# A minibinder against a cytosolic protein from Peribacillus

Target sequence: MGFFSSFLKRFDSQVETGDHNPDDRLKTRYYKADLRKVLHEIESVLKKKGAVIGNVSAEHGELSATIKTPVNAFVVASIVTVRPFETALDFTVSTEMKRITGNYNVLADLIHSLYLEIDGKVPVIK

Starting binder sequence: DEEEEELTEEEAAEFYRMIPERYRDDTPEEMREDLDFNREQIEKTRKLLRDVTAKLKESDDIELFFRLKFLKRRLRRKRRWYIWLKKILEEREQ

This is the structural model for those sequences.
Amino acid sequence: MGFFSSFLKRFDSQVETGDHNPDDRLKTRYYKADLRKVLHEIESVLKKKGAVIGNVSAEHGELSATIKTPVNAFVVASIVTVRPFETALDFTVSTEMKRITGNYNVLADLIHSLYLEIDGKVPVIK
Amino acid sequence: DEEEEELTEEEAAEFYRMIPERYRDDTPEEMREDLDFNREQIEKTRKLLRDVTAKLKESDDIELFFRLKFLKRRLRRKRRWYIWLKKILEEREQ
Repeated sequence: MGFFSSFLKRFDSQVETGDHNPDDRLKTRYYKADLRKVLHEIESVLKKKGAVIGNVSAEHGELSATIKTPVNAFVVASIVTVRPFETALDFTVSTEMKRITGNYNVLADLIHSLYLEIDGKVPVIK
Repeated sequence: DEEEEELTEEEAAEFYRMIPERYRDDTPEEMREDLDFNREQIEKTRKLLRDVTAKLKESDDIELFFRLKFLKRRLRRKRRWYIWLKKILEEREQ
């Protein structure tokens, strides 16, 4: 139990997307593009926001980054090919920072802003 | 197993409605190609999951933890997609 318990204590707040998330900001986005195109655009958007890119892997469909604004947070993007030229994009964002009002809306708004930036560059499928 | 939840009947019904719409203009052959593609992706994801699981026994790397989490979620999504795509294809071929 040490790994999970120790690991969870490092991250007090975590917000993630999903197909059935009741929060519209956090519903999985699907794009009419291949995985590499989506991955490239995510990396570009994060760099423009001042993020430090960590791991980037087309093979794993994964990108990680550390961002300092609006809060100090760890961002992981998961990019999954559903069918040729249909790609699902999900995010998990975690922070160690504690706020009196909590972190949910700040992290959800961060995710939403990332989606909005990507939506402007890659065609969205509804 | 305890980290994955089964779809509710409402969630399953949503996939059952969504898959026919997304494949409305596809031929059965095109649907079979997508079915095969998803089967291959499931196997690839299983191999990656085994690799990450083994590495986590030796390390408490945060990157590996998130990779494990996303691989489990990816596998669940691909299995759900495969199941419903197969069902819809079989219905169309009758």

All structures and binding outcomes here were computed, and none was tested experimentally.

## Step 1: R22Q and K44F

The substitutions replaced binder Arg22 (helix 1) and Lys44 (helix 2), whose contacts were unknown because the starting design had no reliable placement on the target. In this variant, the predicted interaction was weakened. It too lacked a dependable pose, so no contact explained the drop.

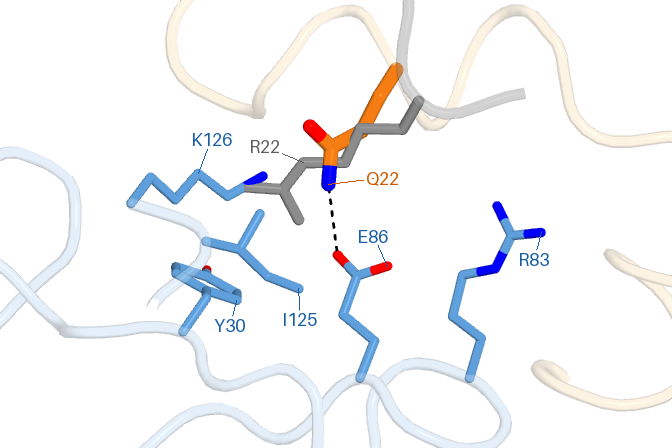
R22Q near target Tyr30, Arg83 and Glu86, with the old side chain gray, the new one orange and target residues blue. Only one of the repeated predictions is pictured each time, with dashes for its possible hydrogen bonds; the text counts only contacts that most of the models share.

## Step 2: R67Y and R77Y

Tyrosines replaced Arg67 and Arg77 in helix 3 of the starting binder, again with no known contacts. The variant was predicted to bind worse. Its position on the target stayed uncertain, leaving the cause open.

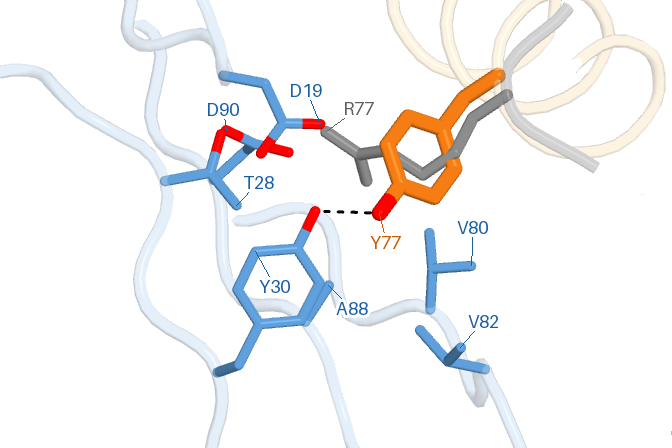
R77Y near target Asp19, Tyr30 and Asp90.

## Step 3: Y23W and F66R

Binder Tyr23 (helix 1) became tryptophan and Phe66 (helix 3) arginine; neither had established partners. Predicted binding went down. No trustworthy pose emerged to explain why, and the starting design was kept.

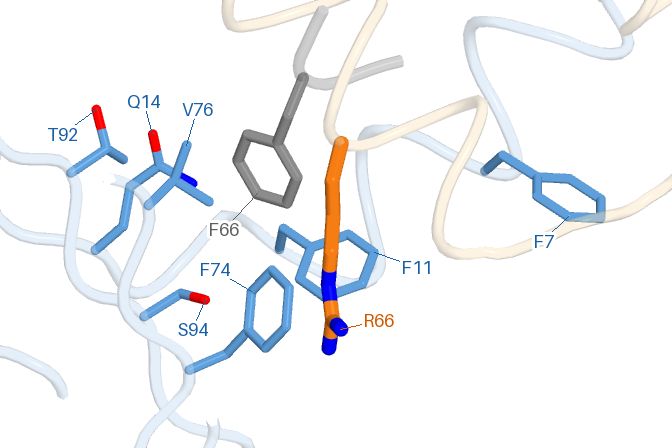
F66R near target Phe7, Phe11, Phe74 and Val76.

## Step 4: F65L and K78E

These substitutions replaced Phe65 and Lys78 in helix 3 of the still unplaced starting binder. The predicted interaction was greatly strengthened, and the variant became the best design so far.

The binder now settled into a defined pose. Its Leu65 lay against target Phe3 and Phe7, while its Glu78 only grazed target Val80. Leucine may have fitted those rings better than the bulkier phenylalanine, or removing a positive charge from the arginine-rich helix may have helped; the two effects were not separated.

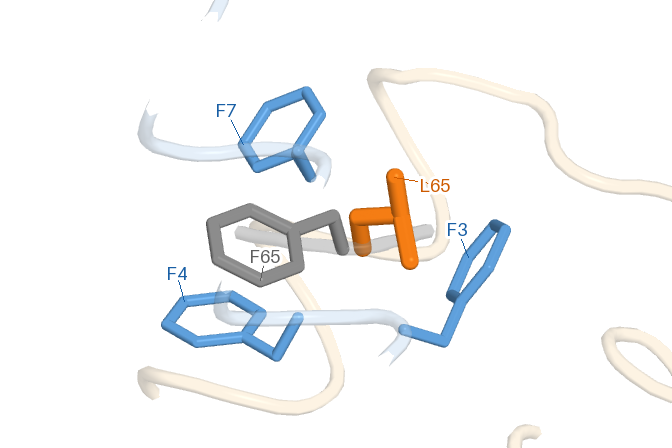
F65L near target Phe3, Phe4 and Phe7.

## Step 5: E63T and R77S

Binder Glu63 had hydrogen-bonded to target Ser64 while sitting near the like-charged Glu62. Binder Arg77 had formed salt bridges with target Asp19 and Asp90 and touched Ala88. The variant was predicted to bind much worse than the best design so far. The pose became unreliable, plausibly because short, neutral serine could not bridge the aspartates.

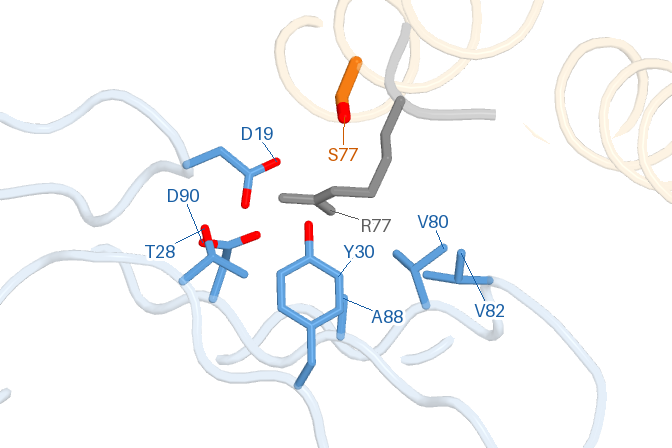
R77S near target Asp19, Ala88 and Asp90.

## Step 6: R67Q and R73P

Binder Arg67 had rested on target His60 and paired with Glu62. Binder Arg73 had paired with target Glu16 and Asp90 and hydrogen-bonded to the Thr17 backbone. Predicted binding fell sharply, and no clear pose remained. Both substitutions removed charges that complemented the target's acids, and proline may also have disrupted helix 3.

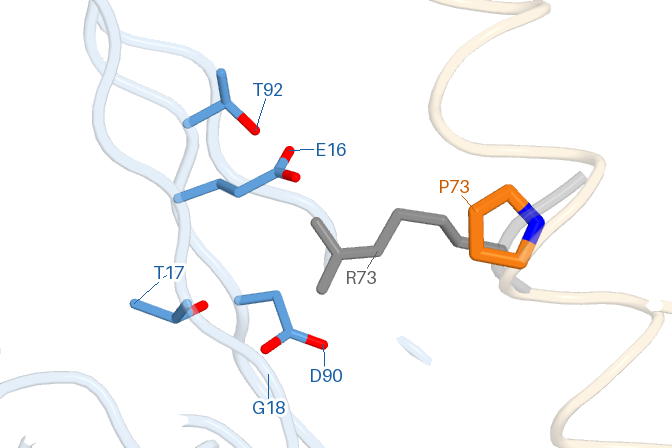
R73P near target Glu16, Thr17 and Asp90.

## Step 7: L65M and F70M

Binder Leu65 had touched target Phe3 and Phe7, and binder Phe70 had covered the target's strand residues Val76, Ser78 and Thr92. With methionine at both positions, the predicted interaction was weakened.

Met65 kept the same partners, but Met70 missed Thr92, although binder Glu63 gained contact with target Phe74. Flexible methionines may have packed less snugly than the residues they replaced.

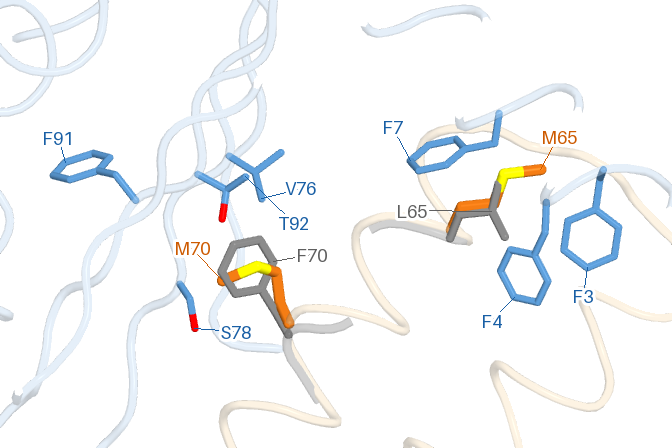
F70M and L65M near target Phe3, Phe7, Val76 and Thr92.

## Step 8: R17E, E33R, E63Q and R67Q

Binder Arg17 and Glu33 had no lasting target contacts, whereas Glu63 had bonded to target Ser64 and Arg67 had paired with target Glu62. The variant was predicted to bind far worse. It could not be placed reliably, which, as in step 6, cast suspicion on R67Q without isolating it.

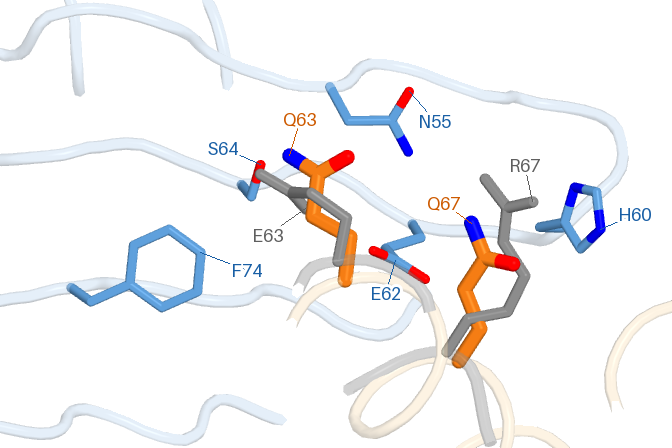
R67Q and E63Q near target His60, Glu62 and Ser64.

## Step 9: T45A, E63L, K69Y and E78N

Binder Thr45 had no persistent partner, and Glu63 had bonded to target Ser64 near Glu62. Binder Lys69 had touched target Phe4 and paired with Glu16, while binder Glu78 had brushed target Val80. Predicted binding went up, and all four substitutions were carried forward in the new best design so far.

Binder Ala45 made no steady contact, but Leu63 met target Phe74. Binder Tyr69 lay against target Phe4 and Glu16, hydrogen-bonding to the latter, and binder Asn78 bonded to the backbone of target Thr81. Elsewhere, binder Phe37 and Asn38 engaged target Val82, and binder Arg74 bonded to the backbone of target Glu59. Less charge repulsion, added hydrophobic contact and backbone hydrogen bonds could all have contributed.

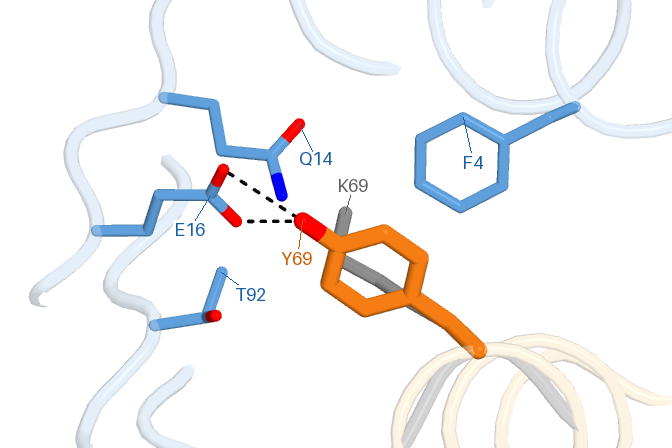
K69Y near target Phe4 and Glu16.

## Step 10: L65I, F66L, R77I and N78T

Binder Leu65 had touched target Phe3 and Phe7, and binder Phe66 had nestled among target Phe7, Phe11, Phe74 and Val76. Binder Arg77 had bridged target Asp19 and Asp90 and bonded to Tyr30; binder Asn78 had bonded to the target's Thr81 backbone. The predicted interaction was greatly weakened.

Ile65 kept only target Phe3, Leu66 met only target Phe4 and Phe7, and Ile77 only target Val80. Thr78 lost the backbone bond. Hydrophobic packing and charge pairing suffered together, probably compounding the loss.

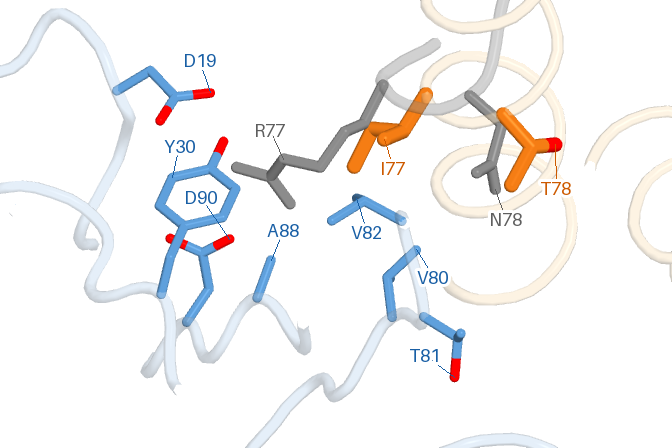
R77I and N78T near target Asp19, Thr81 and Asp90.

## Step 11: D26F and F66M

Asp26, in a binder loop, had formed a salt bridge with target Arg83, while binder Phe66 had occupied the target's phenylalanine cluster. The variant was predicted to bind much worse.

Phe26 touched Arg83 without matching its charge, and Met66 lost target Phe11. Binder Arg22 and Trp81 also let go of Arg83. Either the missing salt bridge or the missing ring could have been responsible.

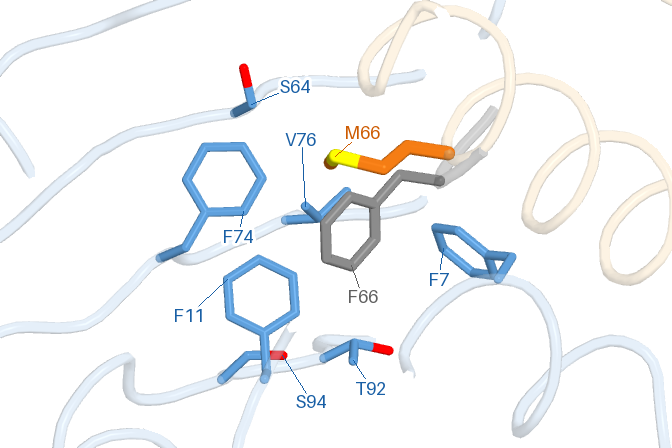
F66M near target Phe7, Phe11, Phe74 and Val76.

## Step 12: Q41T, R67K, Y69K and R73N

Binder Gln41 had skimmed target Thr81, and binder Tyr69 had touched target Phe4 and Glu16. Binder Arg67 had paired with target Glu62, and Arg73 with target Glu16 and Asp90. Predicted binding dropped steeply, leaving no dependable pose. Lysine had been tolerated at binder position 69 before step 9, so the arginine substitutions were likelier causes.

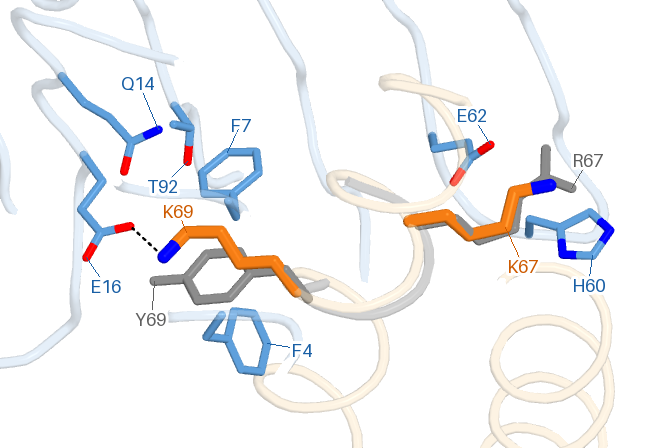
Y69K and R67K near target Phe4, Glu16, His60 and Glu62.

## Step 13: E11P, I62V, R67V and L71F

Binder Glu11 had touched target His20, and binder Ile62 target Phe11. Binder Arg67 had engaged target His60 and Glu62, with binder Leu71 just reaching His60. The predicted interaction was severely weakened, and the placement became uncertain. Valine could not form Arg67's salt bridge, though proline in helix 1 was another possible cause.

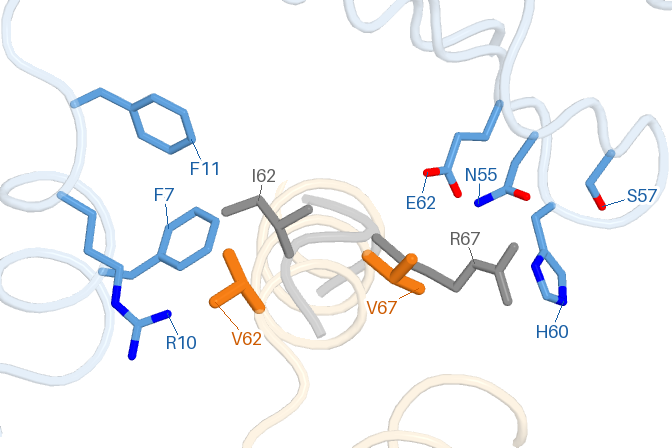
R67V and I62V near target Phe11, His60 and Glu62.

## Step 14: L48N and F66S

Binder Leu48 (helix 2) had leaned on target Glu59 and His60, and binder Phe66 on target Phe7, Phe11, Phe74 and Val76. The variant was predicted to bind far worse.

Asn48 hardly reached His60. Ser66 kept Val76 and hydrogen-bonded to target Thr92, but lost the aromatic partners. That polar bond apparently could not make up for the lost hydrophobic packing.

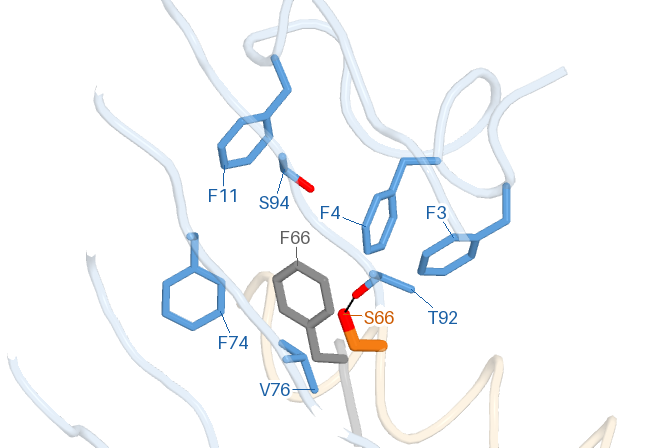
F66S near target Phe11, Phe74, Val76 and Thr92.

## Step 15: L63F, F70L, R73K and R77K

Binder Leu63 had touched target Phe74, and binder Phe70 target Val76, Ser78 and Thr92. Binder Arg73 had paired with target Glu16 and Asp90, and Arg77 with target Asp19 and Asp90. Predicted binding stayed about level, and the substitutions were not adopted.

Phe63 only brushed target Asn55 and Ser64, while Leu70 met target Glu62 and Val76. Lys73 still paired with Glu16, and Lys77 with both aspartates. Keeping the positive charges and a hydrophobic residue at position 70 probably preserved the essentials.

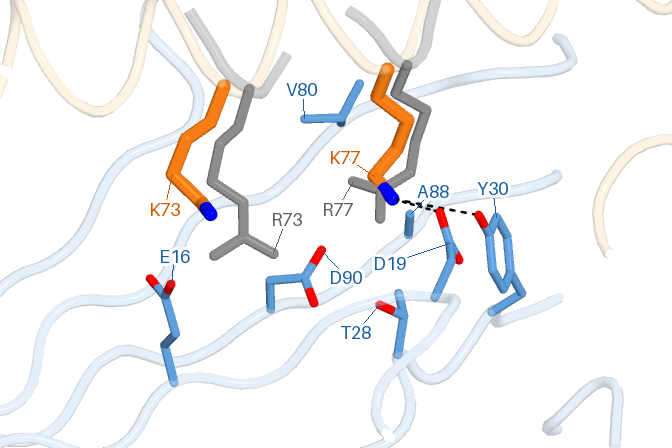
R77K and R73K near target Glu16, Asp19 and Asp90.

## Step 16: V52T, I62G, F66M and F70N

Binder Val52 had no stable contact, whereas Ile62, Phe66 and Phe70 had together covered target Phe7, Phe11, Phe74, Val76 and nearby strand residues. The predicted interaction was much weakened.

Thr52 remained uninvolved, Met66 kept only Val76, and Gly62 and Asn70 made just glancing contacts. Stripping hydrophobic bulk from this face of helix 3 likely left the target's nonpolar patch poorly covered.

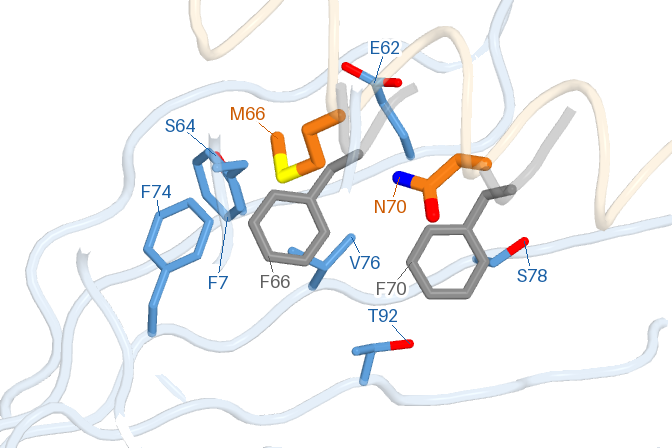
F66M and F70N near target Phe7, Phe74, Val76 and Ser78.

## Step 17: E11K, L65K, R73H and R80Q

Binder Glu11 and, faintly, Arg80 had touched target His20. Binder Leu65 had met target Phe3 and Phe7, and binder Arg73 had bridged target Glu16 and Asp90. The variant was predicted to bind much worse.

Lys11 kept His20, Gln80 grazed target Asp19 and His20, and Lys65 lost Phe7. His73 touched target Ser78 and hydrogen-bonded to Asp90, but formed no salt bridge. A largely neutral histidine between acids and a charged lysine beside aromatic rings both seemed poor matches.

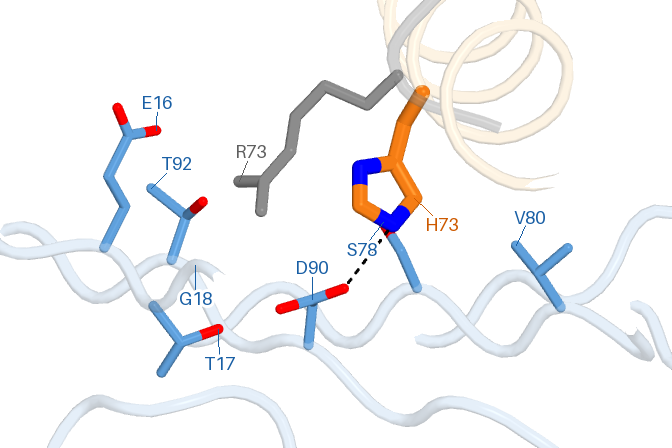
R73H near target Glu16, Ser78 and Asp90.

## Step 18: D34N, R67E, L71M and N78S

Binder Asp34 had paired with target Arg83, and binder Arg67 with target Glu62. Binder Leu71 had grazed target His60, and binder Asn78 had bonded to the target's Thr81 backbone. Predicted binding fell heavily, and no reliable pose survived. Glu67 would be expected to repel Glu62, and neutral Asn34 could not form the Arg83 salt bridge.

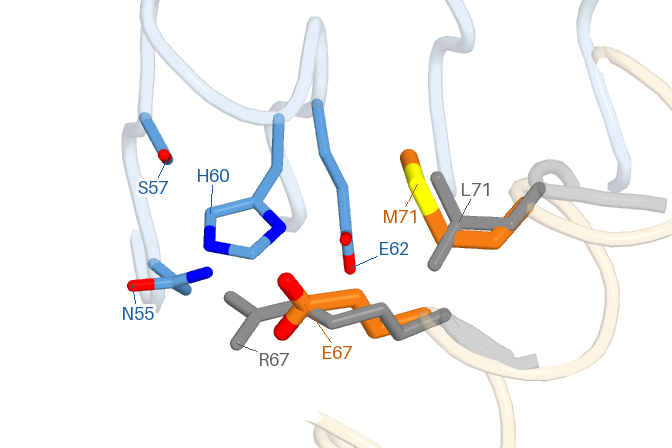
R67E and L71M near target His60 and Glu62.

## Final design

The best design overall came from step 9 and carried T45A, E63L, F65L, K69Y and K78N relative to the start. It had a confidently modelled interface and far better predicted binding than the starting design.

Final binder sequence: DEEEEELTEEEAAEFYRMIPERYRDDTPEEMREDLDFNREQIEKARKLLRDVTAKLKESDDILLLFRLYFLKRRLRRNRRWYIWLKKILEEREQ

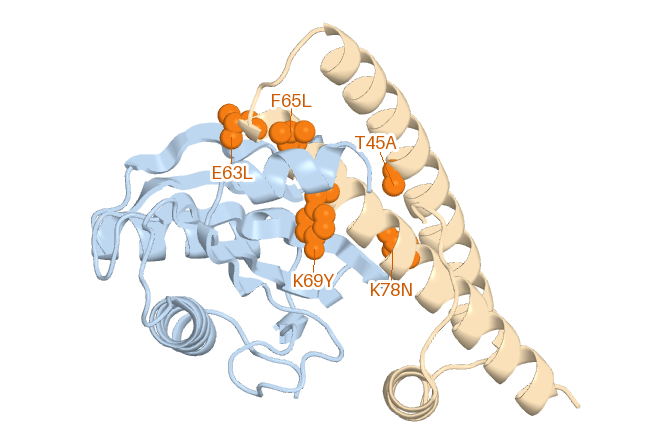
The final complex, with the target pale blue, the binder pale orange and side chains differing from the start as orange spheres.

## What the predictions favored

Binder helix 3 carried most of the interface, though grouped substitutions left individual contributions uncertain. The target's Phe3, Phe4, Phe7, Phe11, Phe74 and Val76 favored hydrophobic partners: binder Ile62, Leu63, Leu65, Phe66, Tyr69 and Phe70. Every replacement of Phe66 accompanied worse predicted binding, whereas leucine was tolerated at position 70.

Target Glu16, Asp19 and Asp90 favored long, positive side chains at binder positions 73 and 77, either arginine or lysine. Target Glu62 appeared to prefer binder Arg67, since no variant lacking it had a reliable pose. Binder Asp26 and Asp34 complemented target Arg83, while binder Asn38 and Asn78 bonded to the neighboring target backbone.

The predictions argued against small or polar residues on the binder's hydrophobic face, neutralizing or reversing its paired charges, and prolines within its helices.